A minibinder against a universal stress protein

The starting design is a 93-residue minibinder that lays its N-terminal loop and first helix across a universal stress protein from Lactobacillaceae. All structures and binding effects described here are computed predictions, not experimental measurements.

Target sequence: MLIDYRRILVAVNHSDEAHQALARAVAIAKRNHARLDILRVLDINSLQYKAGGQTAIDGEEVYDIEQEAEQDLIKLREKLLQEEGLTEDQVFVHLRFGSPRTVIVADFPAEYRNDLLVLGQTGMNALRRVTAGSVASYVTHAASCDVLIVKNKQ

Starting binder sequence: MLPLGKAVIPKGAPAEVVLEIAQNRTLDAKYLIGYIKKGDYDKEEFIEEAENLISVIEEAIEKLAAEGNEEVVKGLKETLEELKKILEKVKSL

The two are predicted to dock like this:
């Protein structure tokens, strides 16, 4: 049975692992003429640890981090439109704060009605760090759509 | 591109996941106050989104309390109080 995914979500960051998951999501979106939602989550706890483990990151630091991430996403979208043959009505970029596991697996896909979530190894590692017990059990209970894990070559 | 949005709690989500969604969205609301003050986010759109989030949290509290999730319900009630304060602050801008 062929699955005709129409609303694809992929989580990205700056790592090379995100590039492989993104490439797979792009290929599926092209093949299916589907919408591609590209999501980056800024982990609030990680931002606090970058400031030397202090609990307070001031608003100026958060604003600068947010602005840089937005610009990175805009540039990524422009590159995909130019190089991959996707159209402006197919490719959307999103930035969120929060816990990556919850935003990526549960919150965003429920709101945006994605029918496929594409994760790379970096996304899987992030889930493993914050999940008590099995990652598979967490995804089974929290995800509302199919999940594709893209493995990187070691 | 950092909207508050129209939150949807996935059916059957674990209670802890419901709490995390509420906490994450309420934190987004807190950061958006600054954007509203600068005119970079629409005040009336925020109010509609926040009222939706309040309703979603209130429904979650009712359902999860009936299922015996005492610690999660306590967290949701605390989050709801914080969100209502944020909404009042924005309405006064």
């Amino acid at each position: 049975m062929l699955i005709d995914y129409r609303r694809i979500l992929v989580a990205v960051n700056h790592s090379d692992e995100a590039h492989q998951a993104l490439a797979r999501a792009v290929a599926i979106a092209k093949r299916n003429h589907a919408r591609l939602d590209i999501l980056r989550v800024l982990d609030i706890n990680s931002l606090q640890y970058k400031a030397g483990g202090q609990t307070a990151i001031d608003g100026e630091e958060v604003y600068d981090i947010e602005q840089e991430a937005e610009q990175d996403l805009i540039k990524l979208r422009e590159k995909l439109l130019q190089e991959e043959g996707l159209t402006e009505d197919q490719v959307f970029v999103h930035l969120r704060f929060g816990s990556p596991r919850t935003v990526i697996v549960a919150d965003f896909p429920a709101e945006y009605r994605n029918d496929l979530l594409v994760l790379g190894q970096t996304g899987m590692n992030a889930l493993r760090r914050v999940t008590a017990g099995s990652v598979a059990s967490y995804v089974t209970h929290a995800a509302s759509c199919d999940v594709l894990i893209v493995k990187n070559k070691q | 591109m950092l909207p508050l949005g129209k939150a949807v709690i996935p059916k059957g989500a674990p209670a802890e996941v419901v709490l995390e969604i509420a906490q994450n969205r309420t934190l987004d609301a807190k950061y958006l106050i600054g954007y509203i003050k600068k005119g970079d986010y629409d005040k009336e759109e925020f109010i509609e989104e926040a009222e939706n989030l309040i309703s979603v949290i209130e429904e979650a509290i009712e359902k999860l309390a009936a299922e015996g999730n005492e610690e999660v319900v306590k967290g949701l009630k605390e989050t709801l109080e914080e969100l209502k304060k944020i909404l009042e602050k924005v309405k006064s801008l």

In the binder's loop, M1, L2 and P3 lie along the target strand from V93 to F97, while V8 and P10 rest on the helical surface around target A110. From the binder's helix, E20 and R25 reach oppositely charged target residues, N24 sits against target G98, and L27, Y31 and Y35 cover a patch that includes target I44, V62, Y63 and E66. Each design below makes one mutation in the running best, initially this starting binder.

Following the mutation of Q to K at position 23, the binder is predicted to bind much less tightly. Neither side chain keeps a steady contact with the target from this helix position, so the contacts do not explain the loss. Q23 stays.

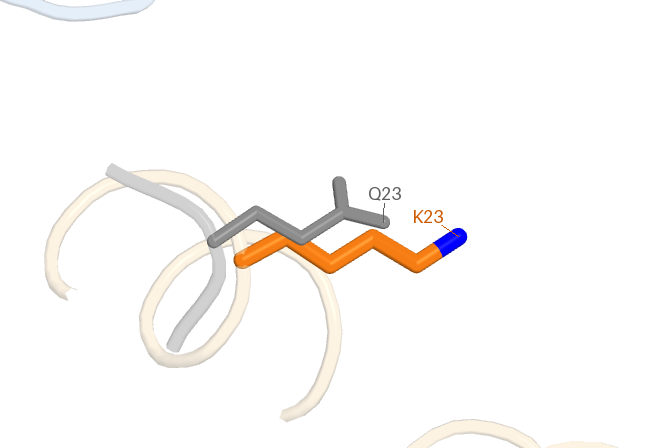
Q to K at position 23, with the old side chain gray and the new one orange; target residues, blue in the close-ups, are too distant to appear here. Dashes in these pictures mark polar contacts in a single prediction; a bond that most other predictions lack is treated as absent in the text.

Predicted binding with K to M at position 6 worsens sharply. The original loop residue has a backbone hydrogen bond to target E111, and the mutant cannot be placed reliably on the target. Methionine has the same backbone, so that bond alone does not account for the result. K6 is kept.

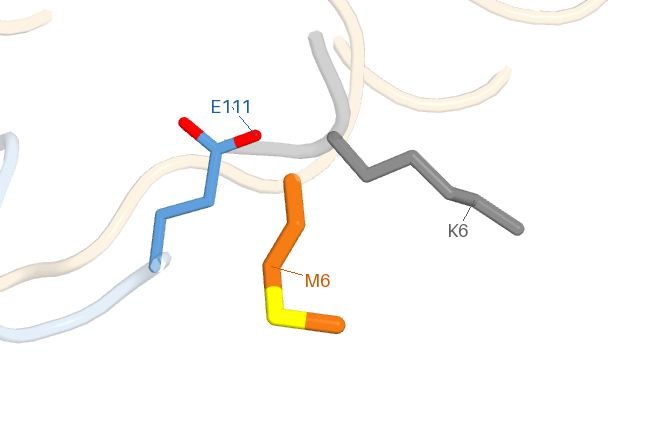
K to M at position 6, laid onto the earlier pose beside target E111.

The expected effect of R to N at position 25 is that binding gets far weaker. Arginine extends from the helix to form salt bridges with target D107 and E111, whereas the mutant has no well-defined placement. Asparagine, short and neutral, probably lacks the reach and charge for this acidic patch, and it is dropped.

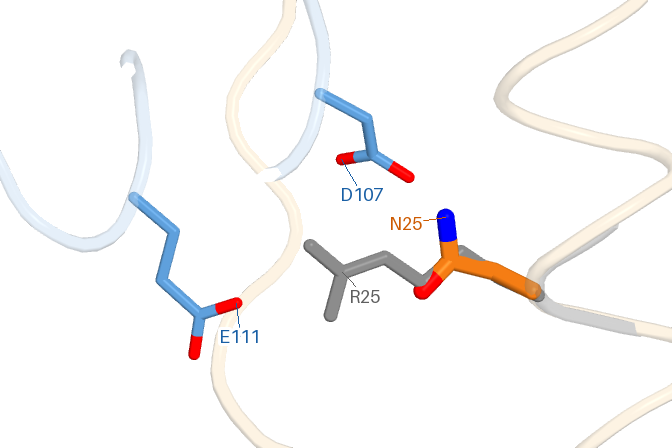
R to N at position 25, laid onto the earlier pose beside target D107 and E111.

In comparison to the running best, the binder carrying N to T at position 24 shows a large loss of predicted affinity. Both residues lie against target G98, so the contacts give no clear cause. Threonine branches close to the backbone, which may suit the helix or this close approach poorly. N24 remains.

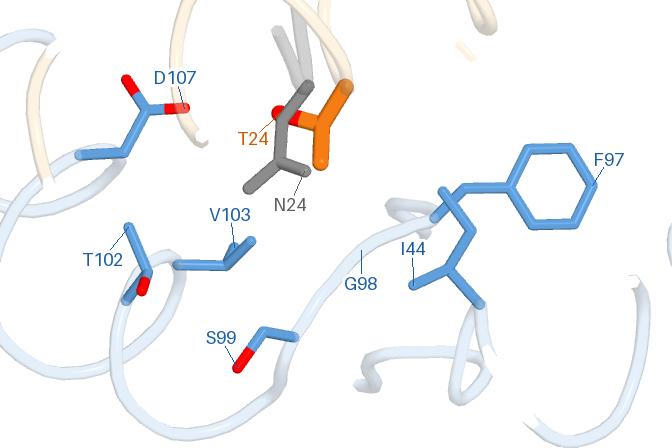
N to T at position 24, with target residues including G98, S99 and T102.

Following R to Y at position 25, the binder is expected to hold the target far less tightly. The complex with salt bridges to target D107 and E111 gives way to an uncertain arrangement. Tyrosine is large but uncharged, which suggests that bulk cannot replace the positive charge. The starting design remains the running best.

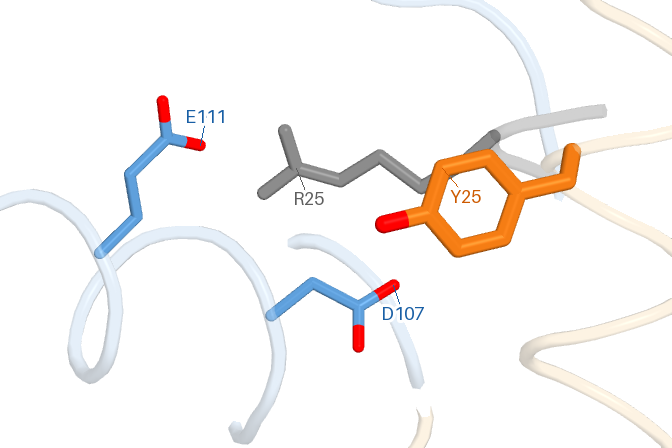
R to Y at position 25, with target D107 and E111.

Modelled binding with Y to G at position 35 roughly holds. Tyrosine on the binder's helix leans on target Y63 and E66 and hydrogen-bonds to the latter, while glycine only grazes Y63. Binder L2 and P3 also lose their contacts with the target strand. The tyrosine apparently adds little net benefit despite its contacts, but glycine brings no gain and is not adopted.

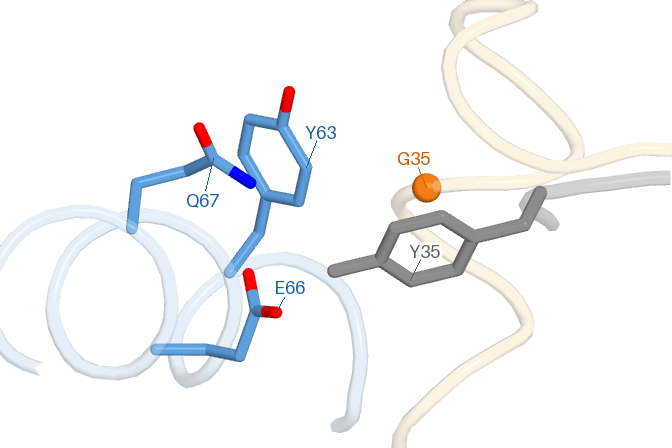
Y to G at position 35, with target Y63, E66 and Q67.

The predicted effect of Y to R at position 35 is that binding gets much stronger. Arginine still lies against target Y63, and it replaces the hydrogen bond to target E66 with a salt bridge. A positive charge plausibly complements this acidic helix face in a way that neither tyrosine nor glycine can. This design becomes the running best, and R35 is carried forward.

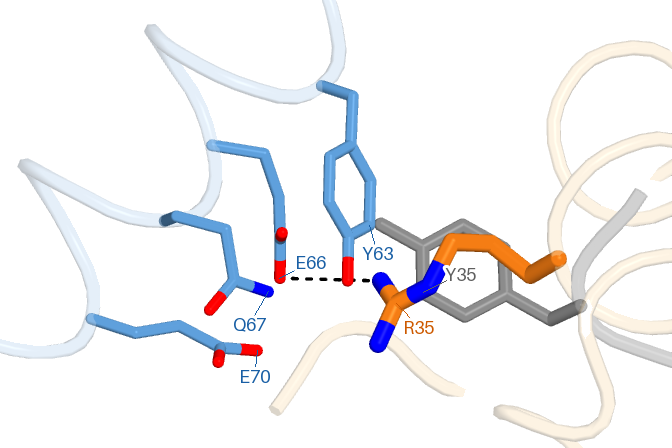
Y to R at position 35, with target Y63, E66, Q67 and E70.

Compared with the new running best, the binder carrying L to G at position 2 shows a loss of computed affinity. Leucine in the loop covers target L95 and F97, whereas glycine makes no lasting contact. Binder R35 gains packing against target E66, but this seems not to repay the lost hydrophobic contact. L2 stays.

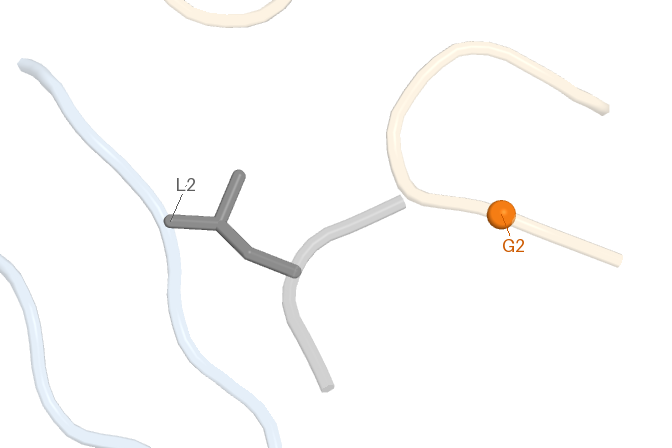
L to G at position 2, with the old binder laid onto the new pose and no target residue near enough to draw.

Following N to E at position 24, the binder is predicted to bind far less tightly. Asparagine sits against G98 in a target loop, and with glutamate no dependable complex emerges. A longer, negative side chain may be hard to fit so near the target's backbone and its acidic D107. The mutation is discarded.

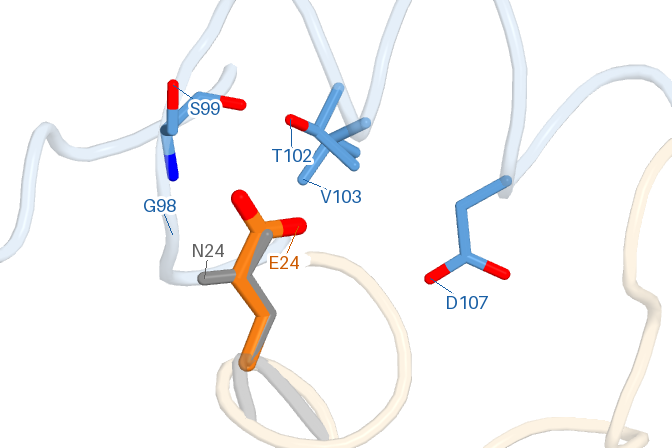
N to E at position 24, laid onto the earlier pose near target G98, S99 and D107.

Computed binding with E to R at position 20 worsens greatly. Glutamate on the helix forms a salt bridge with target R101 and both touches and hydrogen-bonds to target T102. The mutant's position on the target is unresolved. Reversing the charge probably turns attraction to R101 into repulsion and disturbs the bond to T102, and E20 is retained.

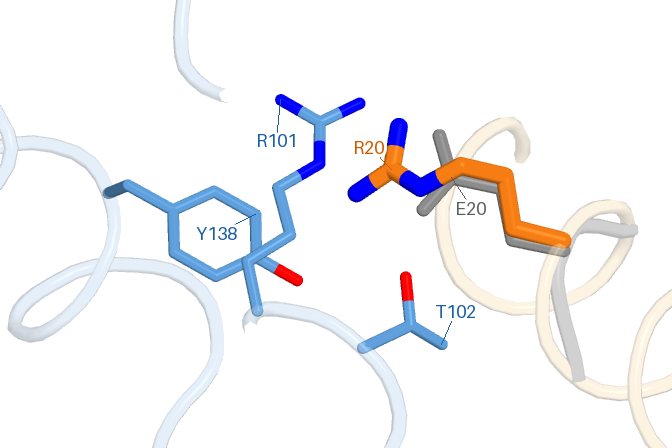
E to R at position 20, laid onto the earlier pose near target R101, T102 and Y138.

The expected effect of L to F at position 2 is that binding gets neither appreciably stronger nor weaker. Phenylalanine keeps contact with target L95 but not F97. Binder R25 and D28 now meet target R96, which brings the two arginines' like charges close, while binder P3 loses its packing against R96 and binder R35 against target Y63. These shifts may roughly cancel, and the running best keeps its leucine.

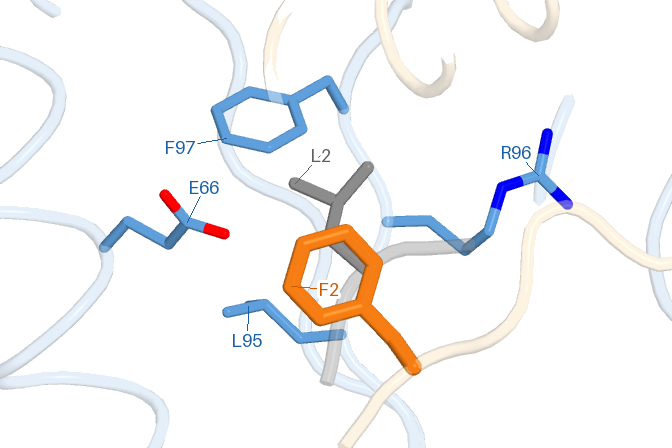
L to F at position 2, with target E66, L95, R96 and F97.

In comparison to the running best, the binder carrying L to K at position 2 shows a loss of predicted affinity. Where leucine rests on target L95 and F97, lysine only brushes L95 and R96, and binder P3 loses its contact with R96. Together with the glycine and phenylalanine designs, this points to a preference for a hydrophobic side chain. Lysine is not kept.

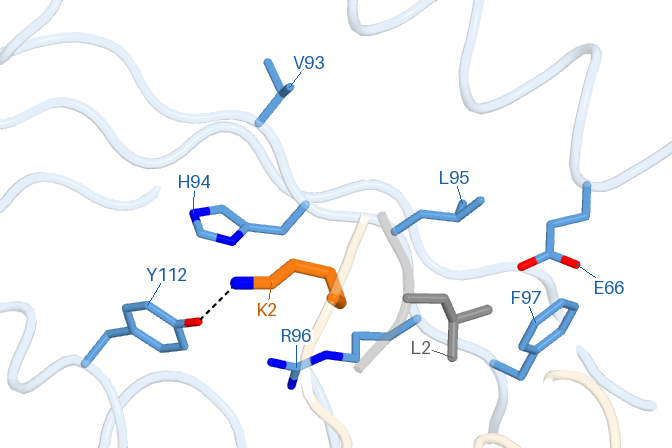
L to K at position 2, with target residues including L95, R96 and F97.

Following N to T at position 24, now alongside R35, the binder is again expected to bind much less tightly. Asparagine contacts target G98, and this time the threonine mutant finds no reliable placement at all. The benefit of R35 does not appear to make this site more tolerant, and N24 stays.

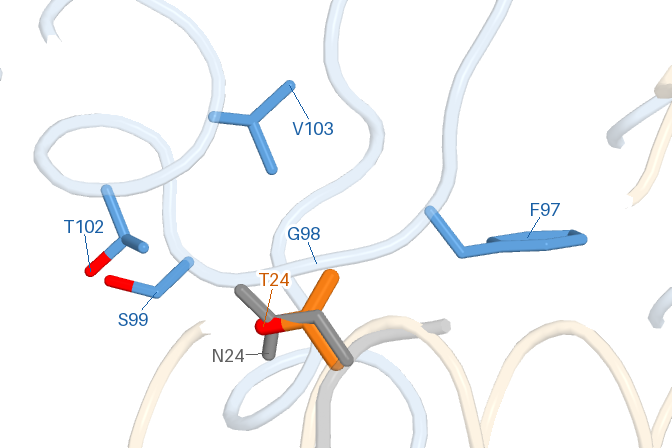
N to T at position 24, with target F97, G98, S99, T102 and V103.

Predicted binding with R to Y at position 25 also worsens severely in the presence of R35. Without the arginine that pairs with target D107 and E111, the bound arrangement is again uncertain. A salt bridge farther along the helix seemingly cannot stand in for those made here, and R25 remains.

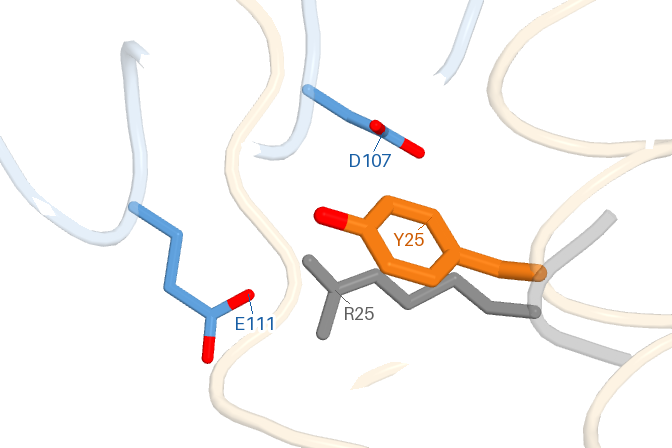
R to Y at position 25, beside target D107 and E111.

The modelled effect of P to I at position 10 is that binding gets weaker. Both loop residues rest on target A106 and A110, and binder I21 even gains a contact with target T102, so lost contacts are no explanation. Proline may help by restricting the shape of the loop. It is kept.

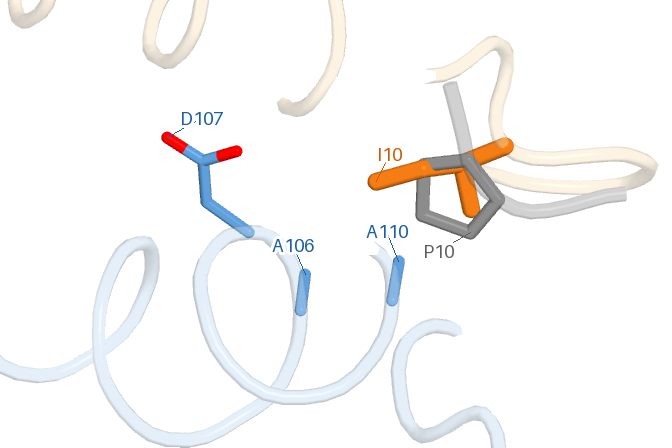
P to I at position 10, with target A106, D107 and A110.

Relative to the running best, the binder carrying D to Q at position 28 shows a gain in predicted affinity. Aspartate scarcely reaches target F97 from the helix. Glutamine settles against target R96 and F97 and hydrogen-bonds to the backbone of F97. Its extra length probably closes the gap, and its amide can both donate and accept hydrogen bonds, which suits an exposed strand backbone. This design becomes the running best.

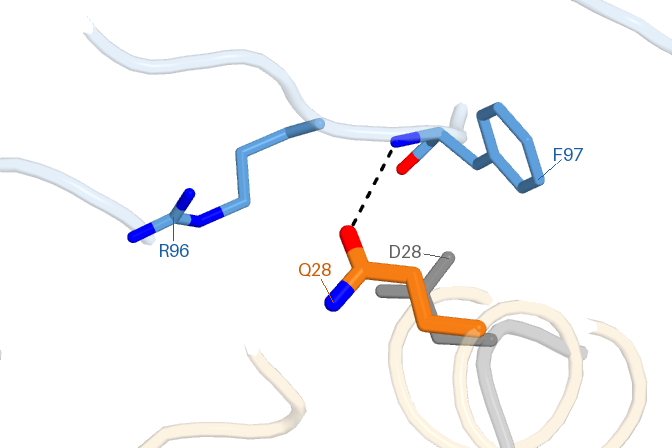
D to Q at position 28, with target R96 and F97.

The best design overall combines Y to R at position 35 with D to Q at position 28. It is predicted to bind far better than the starting design, and its interface is modelled with confidence.

Final binder sequence: MLPLGKAVIPKGAPAEVVLEIAQNRTLQAKYLIGRIKKGDYDKEEFIEEAENLISVIEEAIEKLAAEGNEEVVKGLKETLEELKKILEKVKSL

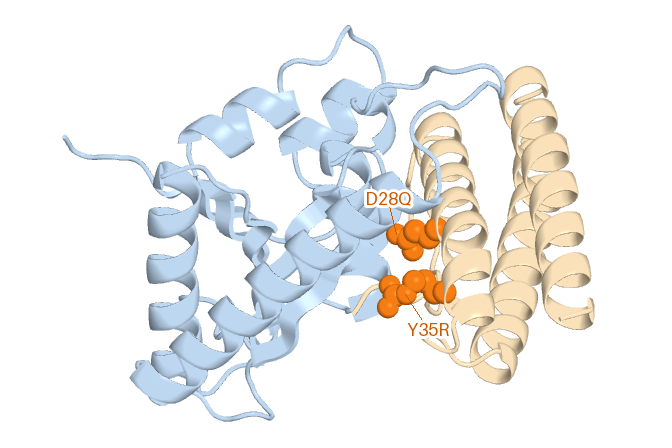
The whole final complex, with the target pale blue, the binder pale orange and the changed side chains, Q28 and R35, as orange spheres.

The predictions favor a binder whose helix matches the target's charges site by site. Arginine suits position 25, facing target D107 and E111, and position 35, where in the final complex it lies on target Y63 and pairs with E66 and E70. Position 20 favors glutamate over arginine, and its hydrogen bond to target T102 persists in the final complex although the salt bridge to R101 does not. Between these sites, neutral amides do best among the residues tried, with asparagine at 24 against target G98 and glutamine at 28 reaching the backbone of target F97.

In the binder's loop, the predictions favor a hydrophobic side chain such as leucine or phenylalanine at position 2, over target L95, along with lysine at 6 and proline at 10. Binder M1 and Y31 also make broad contact, though no mutation tests them. The changes to avoid, by these predictions, are removing the charge at 25, reversing it at 20, placing threonine or glutamate at 24, placing glycine or lysine at 2 and, for reasons the contacts do not reveal, placing lysine at 23.